The target was an addiction module antitoxin from Pseudomonadota.

Target sequence: MSIKWTKTALASVDDIAGFIAKDNPTRATSFVLELQAAVTKLQAHPGMGRAGRVPGTRELVLHKNYIAIYRVRGDDVEILRLHHAARNL

Starting minibinder sequence: QRRRAFLFAGGAGLSDEDFARLASLLSEREDEDVPADAPPSNLQRAFVASFRSERDLKEALARLRRFPKMPRRFRRIARRMLRAWRRRQRQ

Predicted complex (target, then binder):
């Protein structure tokens, strides 16, 4: 399986980086890389997430308060977006 | 080695694999045609903000540039990141 990042998912990553960087720029970079590492587990275990709210999607908890929404298409795992606890804005 | 420990993003906590992941993320965002004077992305800003010296930042950018399959456009990205760091030092 290969990981494919959609533009929406990349924008999600950038939003998370910006949110954390307000208080800790060094941590923003390291945290984004931790999230990416967690997503990479889907290469070996594409079914490890749970069924998503939208039919055909799945959700993987990457970290406390962070979820990847993804789908499996052929030999690709497509990362559709990352979701964070936006309610704590 | 002190800069490495305090800057973290200067390589202290980043393995070759972590640098490959960072290079991959920056490459995925390269399809955007961005004006030369456009501000850097949040990830780019966060990364450069973790450096306290221009030398360490230049070394990190050079390491990223040498990553296999890094697009030639990374030179433009690196210049923008360096400009953002320099602007930050003036504030």
């Amino acid at each position: 399986m290969s990981i494919k990042w959609t533009k929406t998912a990349l924008a999600s990553v950038d939003d998370i980086a910006g949110f954390i960087a307000k208080d800790n720029p060094t941590r923003a970079t390291s945290f984004v890389l931790e999230l990416q590492a967690a997503v990479t587990k889907l290469q070996a275990h594409p079914g490890m997430g749970r069924a998503g709210r939208v039919p055909g999607t799945r959700e993987l908890v990457l970290h406390k308060n962070y979820i990847a929404i993804y789908r499996v298409r052929g030999d690709d795992v497509e990362i559709l977006r990352l979701h964070h606890a936006a309610r704590n804005l | 080695q002190r800069r490495r420990a305090f800057l973290f993003a200067g390589g202290a906590g980043l393995s070759d694999e972590d640098f490959a992941r960072l290079a991959s993320l920056l490459s995925e965002r390269e399809d955007e045609d961005v004006p030369a004077d456009a501000p850097p992305s949040n990830l780019q800003r966060a990364f450069v903000a973790s450096f306290r010296s221009e030398r360490d930042l230049k070394e990190a950018l050079a390491r990223l540039r040498r990553f296999p399959k890094m697009p030639r456009r990374f030179r433009r990205i690196a210049r923008r990141m360096l400009r953002a760091w320099r602007r930050r030092q003036r504030q």

Every structure and reported effect came from a computed prediction of the interface, not from measurement.

When L7D/D18L/A49M was introduced into the binder, the predicted verdict for binding was no change. Position 7 made no steady contact as either residue, and position 18 gave up only a faint touch on target L33. In helix 2, M49 rested on target P25 as the alanine had, so the longer side chain found no new partner. Binder R21 gained a hydrogen bond to target Q36, but the starting design remained the current lead.

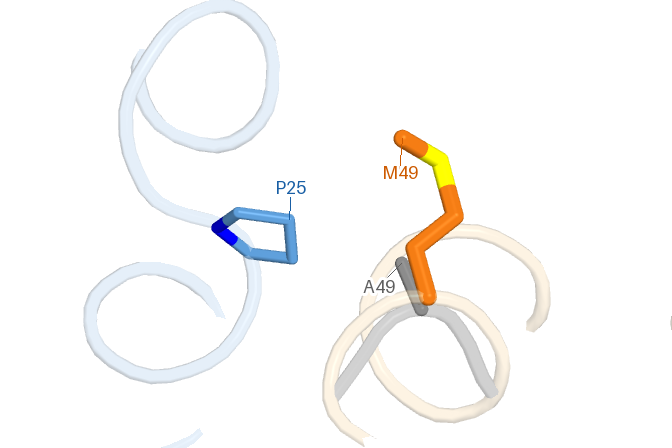
A49M beside target P25, with the old side chain gray, the new one orange and the target's residues blue. Dashes in these pictures mark polar contacts in a single prediction; the text follows the consensus of the predictions, so the two can differ.

R29W appeared to have no effect on predicted binding. The arginine in helix 1 had hydrogen bonded to the backbone of target L10, whereas the tryptophan lay against target L10 and D14. Binder D33 also gained a salt bridge with target K7, and binder A46 settled against target P25. These gains may only have offset the lost hydrogen bond, and the mutation was not kept.

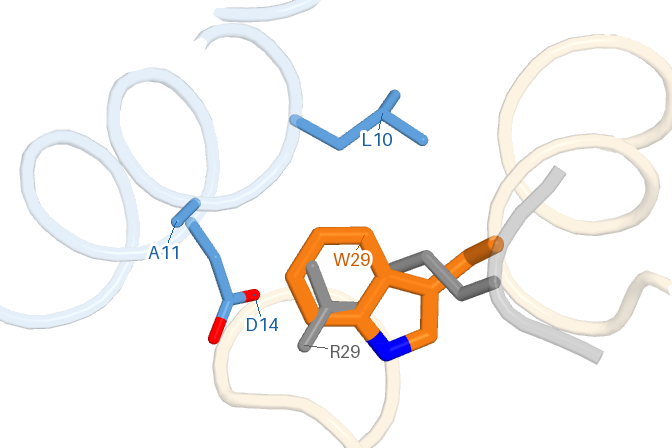
R29W with target L10, A11 and D14.

The call for N42T was that predicted binding fell sharply. In helix 2, N42 had made three hydrogen bonds with target D14 and packed against target D14, A17 and G18. The variant could not be placed on the target with confidence. Threonine is shorter and branches near the backbone, so it probably could not reproduce the fit of the asparagine amide.

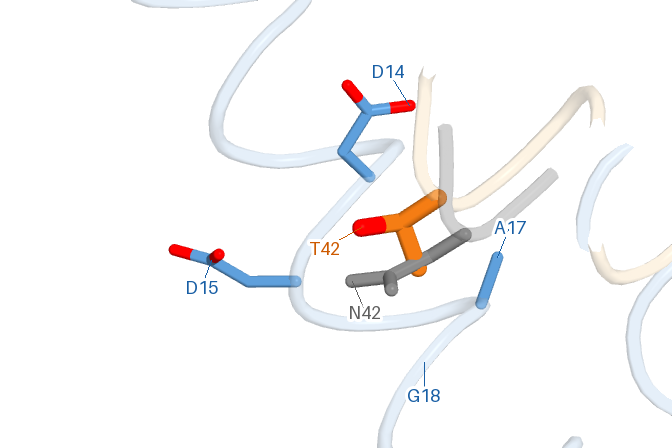
N42T with target D14, D15, A17 and G18.

With E28D in place, the binder was predicted to match the current lead. The shorter acid in helix 1 still lay against target L10, which suggested that this contact did not need the full length of glutamate. Binder A46 picked up target P25 while binder R21 lost its packing on target A37. The lead was unchanged.

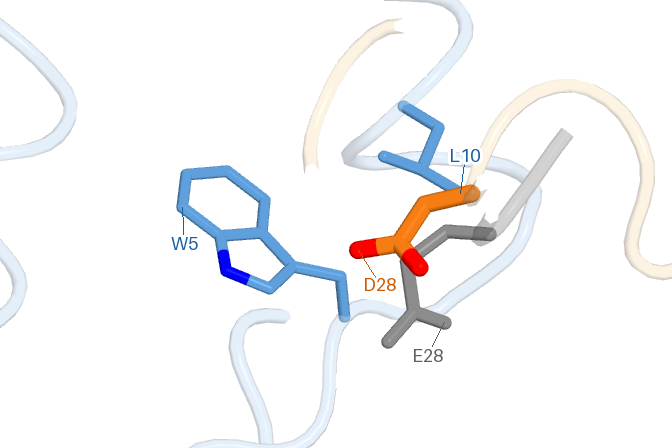
E28D near target W5 and L10.

R21N/L43V/F47K was entered as a large predicted regression from the current lead. Binder R21 had lain across target Q36 and A37, binder L43 had packed against target A17 and V32, and binder F47 had only grazed target T29. No reliable pose emerged. Shortening two contacting side chains was a plausible cause, though no single mutation could be blamed.

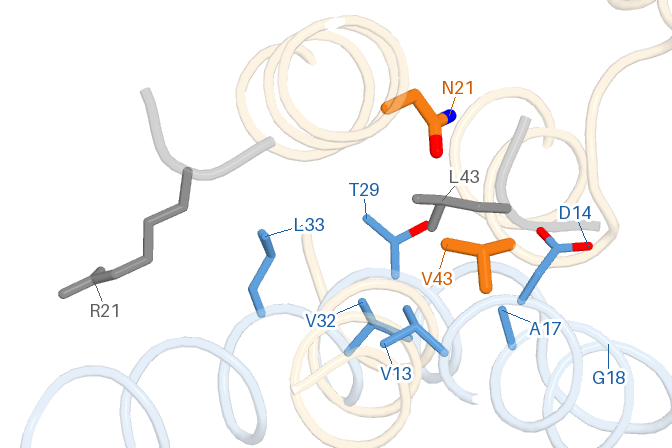
L43V and R21N, laid onto the earlier design's pose, with target V13, D14, A17, V32 and L33.

Once L7T/R29D/F47H was introduced, the computed verdict was severe impairment. Of the three original residues, only R29 had made a definite contact, its hydrogen bond to the backbone of target L10. An aspartate there would probably fall short of that bond and put negative charge near target D14. The variant gave no dependable complex in which to check this idea.

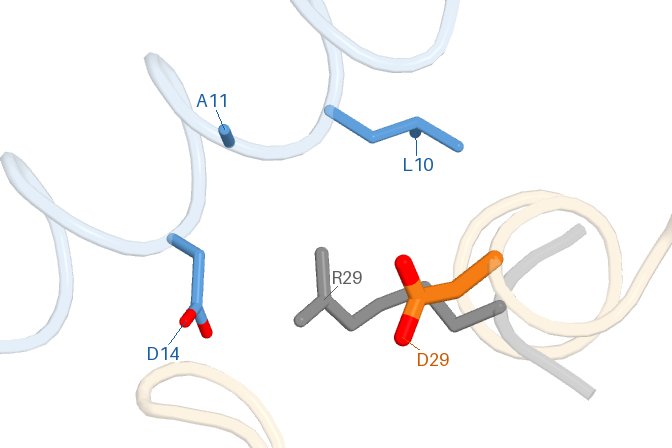
R29D with target L10, A11 and D14.

A46M appeared to impair predicted binding greatly. The alanine in helix 2 had sat just within reach of target A21, P25, A28 and T29, and with methionine the binder had no convincing placement. Those light touches probably marked a spot where the two proteins came too close to admit a long side chain.

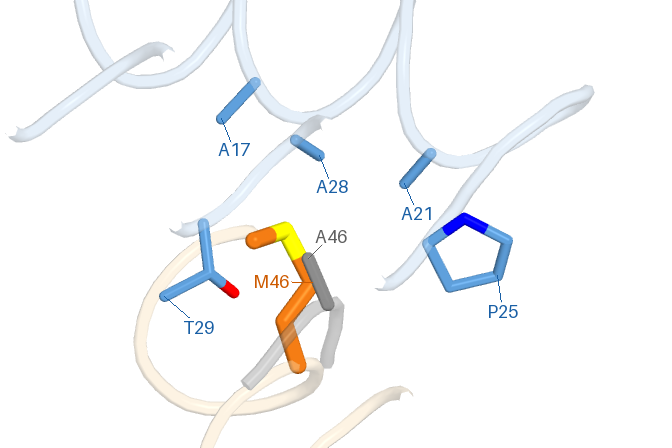
A46M among target A17, A21, P25, A28 and T29.

For L25Y/R29Y/L43A, the call was that modelled binding was far down. Binder L25 had leaned on target Q36, binder R29 had bonded to the target L10 backbone, and binder L43 had covered target A17 and V32. The new pose was too uncertain to read. Two aromatic rings may have crowded helix 1, or the alanine may have left nonpolar target surface uncovered.

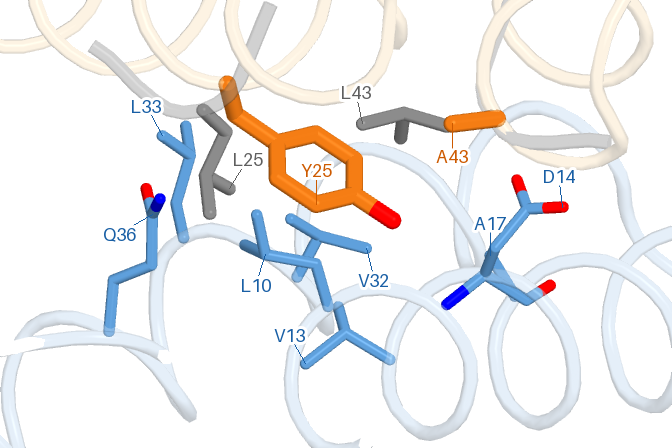
L25Y and L43A with target L10, V13, A17, V32 and Q36.

With S24E/E28L/S53L in place, the binder was predicted to outbind the current lead. In helix 1, L28 kept the contact with target L10 and added target W5, a nonpolar pair well suited to leucine. E24 only brushed target Q36, as the serine had, and loop position 53 made no steady contact before or after. The added packing was the most visible change, but the three mutations were not separated here. All were carried forward in the new lead.

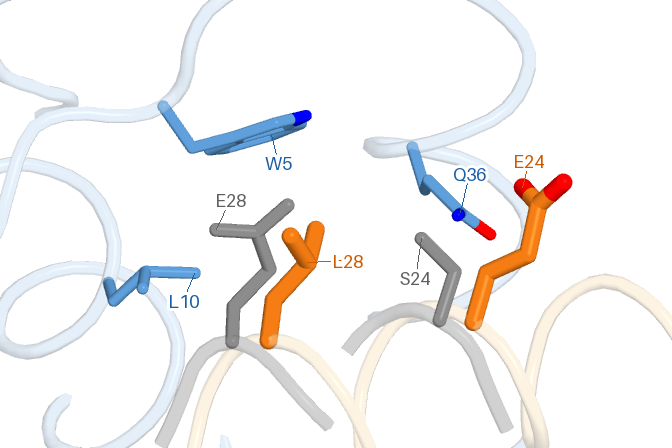
E28L and S24E with target W5, L10 and Q36.

The entry for R21L/E24H/D31W was a steep predicted regression from the current lead. Position 21 kept target Q36 but exchanged target A37 for L33, and H24 stayed at the fringe of target Q36. In the loop, W31 reached target L10, where the aspartate had had no steady partner. These modest changes in contact did not explain so large a loss.

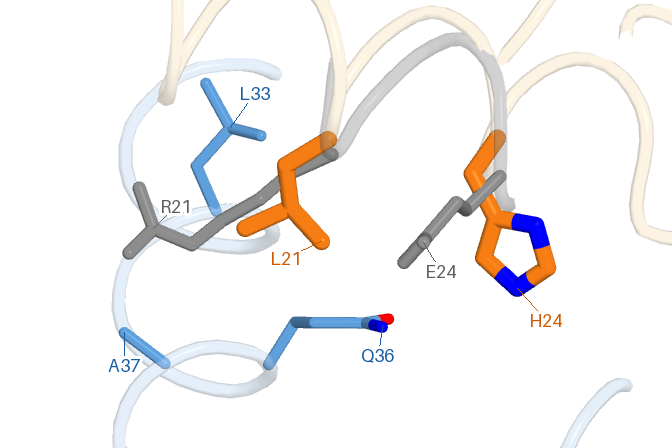
R21L and E24H with target L33, Q36 and A37.

When R29M was introduced, the predicted verdict was a large improvement. In this lead the arginine had hardly touched target L10, whereas the methionine packed against target L10, V13 and D14. Binder D33 also formed a salt bridge with target K7. Tryptophan had brought the same bridge to the starting design without benefit, but had not reached target V13. A flexible, nonpolar chain therefore seemed to fit this stretch of the target helix better. The variant became the current lead.

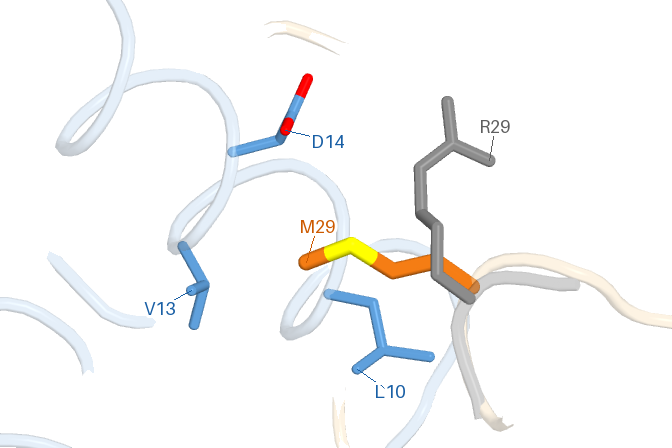
R29M with target L10, V13 and D14.

N42T, now made in the M29 background, appeared to impair modelled binding severely. The threonine still hydrogen bonded with target D14 and touched target G18, but it lost the bond to the target D14 backbone and the packing on target D14 and A17. Binder D18, E24 and M29 also lost contacts with target L33, Q36 and D14, respectively. Asparagine thus seemed to help seat the binder well beyond its own site.

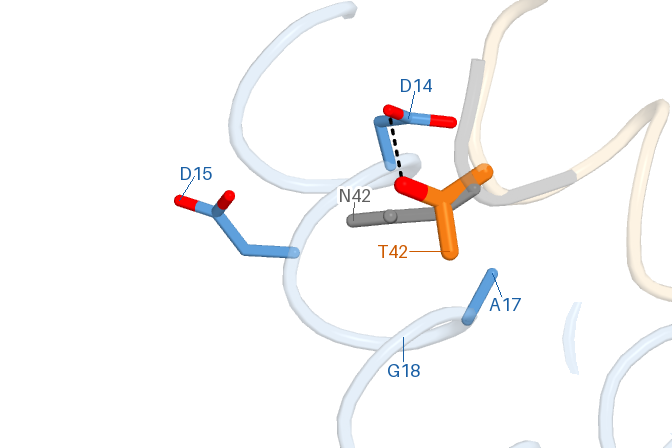
N42T beside target D14, D15, A17 and G18.

The call on S41I was a large drop in predicted binding. This loop serine, just before binder N42, had only skimmed target D14, and the isoleucine made no steady contact. The pose shifted, breaking the hydrogen bonds from binder R21 and E24 to target Q36 and the salt bridge from binder D33 to target K7. Serine often stabilizes the start of a helix, so its role here may have been structural.

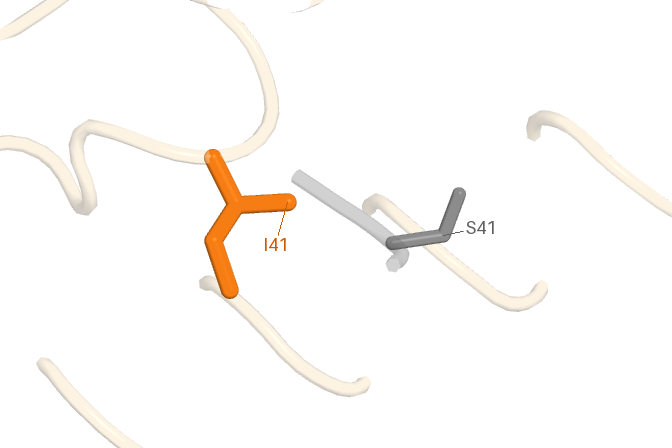
S41I, with the old binder laid onto the new pose and no target residue close enough to be drawn.

Carrying L22W/L28M/D31Q, the binder was predicted to underperform the current lead by a wide margin. In helix 1, W22 extended the leucine's contact with target L33 to target T29 and V32, while M28 retained target W5 and L10. Binder L43 also gained packing. However, Q31 lost the aspartate's salt bridge with target K7, binder R21 no longer packed on target Q36 and A37, and binder E24 lost its hydrogen bond to target Q36. The added nonpolar contact apparently did not repay these losses.

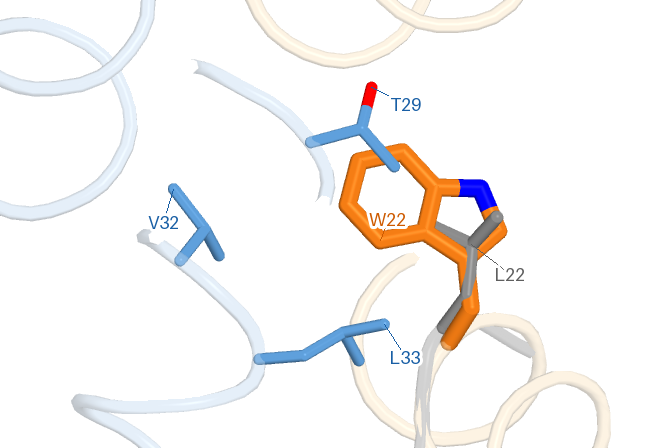
L22W with target T29, V32 and L33.

L28M/S41R/A49W went down as a major predicted regression. Binder L28 had lain on target W5 and L10, binder S41 near target D14, and binder A49 against target P25. No trustworthy pose was found for the variant. A second failure involving position 41 fitted a need for serine there, although a bulky tryptophan at 49 could also have been responsible.

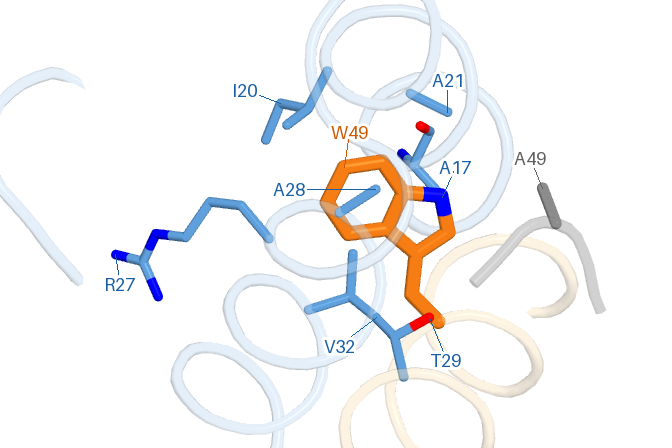
A49W, laid onto the earlier design's pose, with target A17, I20, A21, R27, A28, T29 and V32.

On introducing D18N/L25H/L43R, the computed verdict was heavy impairment. R43 kept the backbone hydrogen bond to target D14, added a salt bridge to it and packed against target V13 and D14. H25 still met target Q36, but N18 lost target L33. Binder L28, M29 and D33 also lost their hold on target W5, V13 and K7, respectively. The arginine may have displaced binder M29 from target V13, in which case its new salt bridge came at a high price.

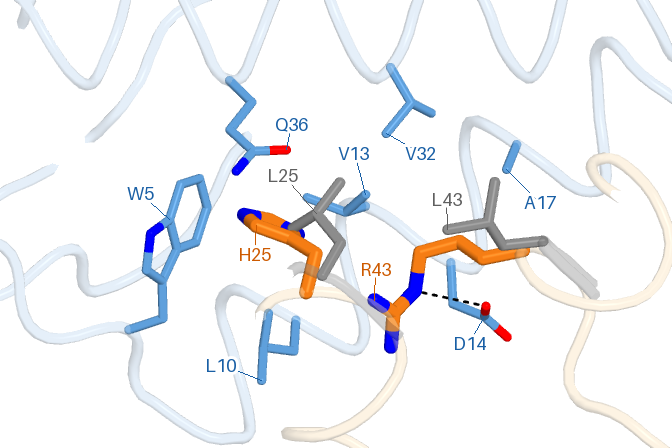
L43R and L25H with target W5, L10, V13, D14 and Q36.

L28E appeared to leave predicted binding unchanged. The restored glutamate packed against target L10 but not W5, and binder E24 lost its hydrogen bond to target Q36. Neither contact therefore seemed essential with M29 present, which cautioned against crediting leucine alone for the earlier gain from S24E/E28L/S53L. The current lead kept L28.

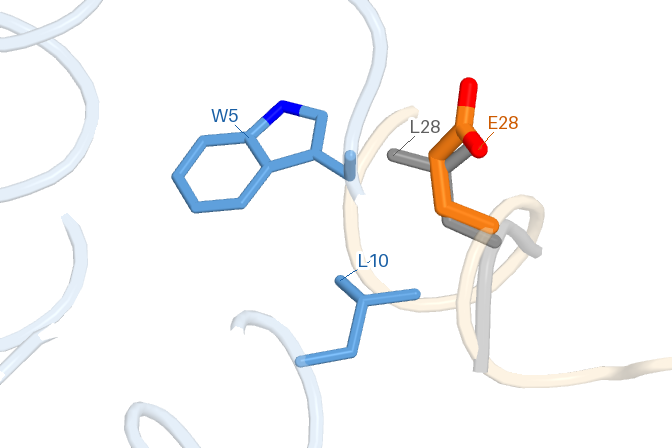
L28E near target W5 and L10.

The call for R21K/E24Y/S50Q was that expected binding was down. K21 preserved the backbone hydrogen bond and packing with target Q36 but lost target A37. Y24 traded a hydrogen bond to target Q36 for glancing contacts with target I3 and Q36, and binder L22 left target L33. In helix 2, Q50 gained packing on target P25 and T26 and hydrogen bonds to target T26 and T29, apparently too little to make up for the losses along helix 1.

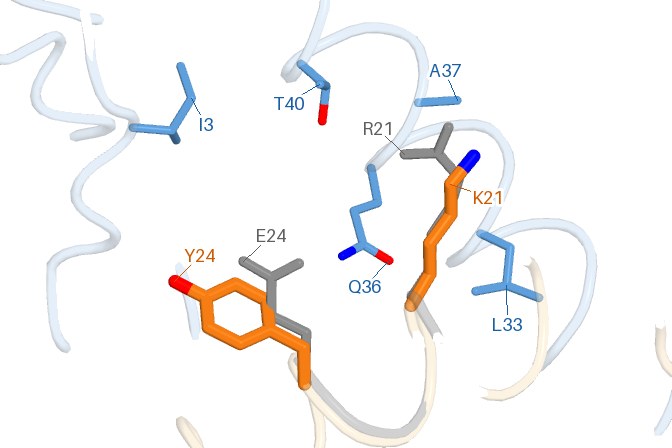
R21K and E24Y with target I3, L33, Q36, A37 and T40.

With R21L/L28M/L43H in place, the binder was predicted to fall far short of the current lead. The mutations replaced the arginine lying on target Q36 and A37, the leucine on target W5 and L10, and the leucine whose backbone bonded to target D14. No credible pose remained to show new contacts. Since position 28 had tolerated several side chains, positions 21 and 43 were the likelier causes.

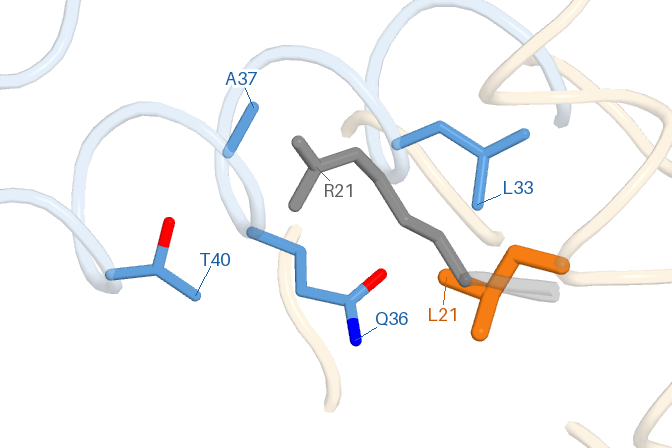
R21L, laid onto the earlier design's pose, with target L33, Q36, A37 and T40.

The best design overall carried S24E/E28L/R29M/S53L and was predicted to bind far better than the start, with a confidently modelled interface.

Final sequence: QRRRAFLFAGGAGLSDEDFARLAELLSLMEDEDVPADAPPSNLQRAFVASFRLERDLKEALARLRRFPKMPRRFRRIARRMLRAWRRRQRQ

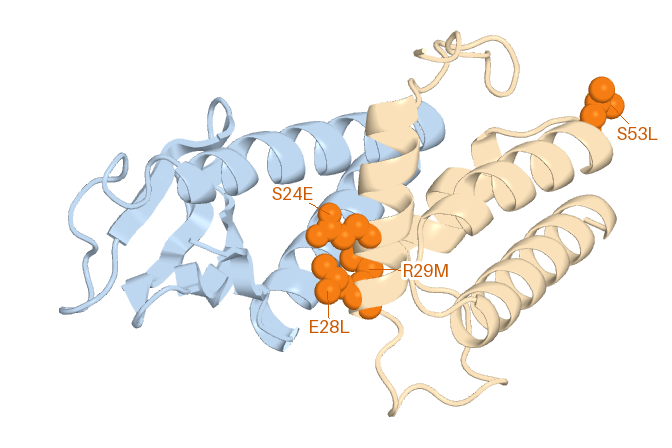
The whole final complex, with the target pale blue, the binder pale orange and the side chains that differ from the start as orange spheres.

The predictions favored a binder that gripped the target helix from L10 to G18 with two side chains: a flexible, nonpolar methionine at binder position 29 against target L10, V13 and D14, and an asparagine at 42 hydrogen bonded to target D14. Around them, binder D31 and D33 paired with target K7, while binder D18, R21, L22, E24 and L25 covered target L33, Q36 and A37. Binder position 28 was permissive, accepting leucine or an acid against target L10.

The predictions also favored keeping binder S41 and A46 small, however slight their contacts looked. Retaining binder R21 and L43 seemed prudent, since every variant that replaced either fared worse, though always alongside other mutations. The changes to avoid were threonine at binder position 42, bulk at 41 or 46, and new contacts gained at the expense of those already holding helix 1 to the target.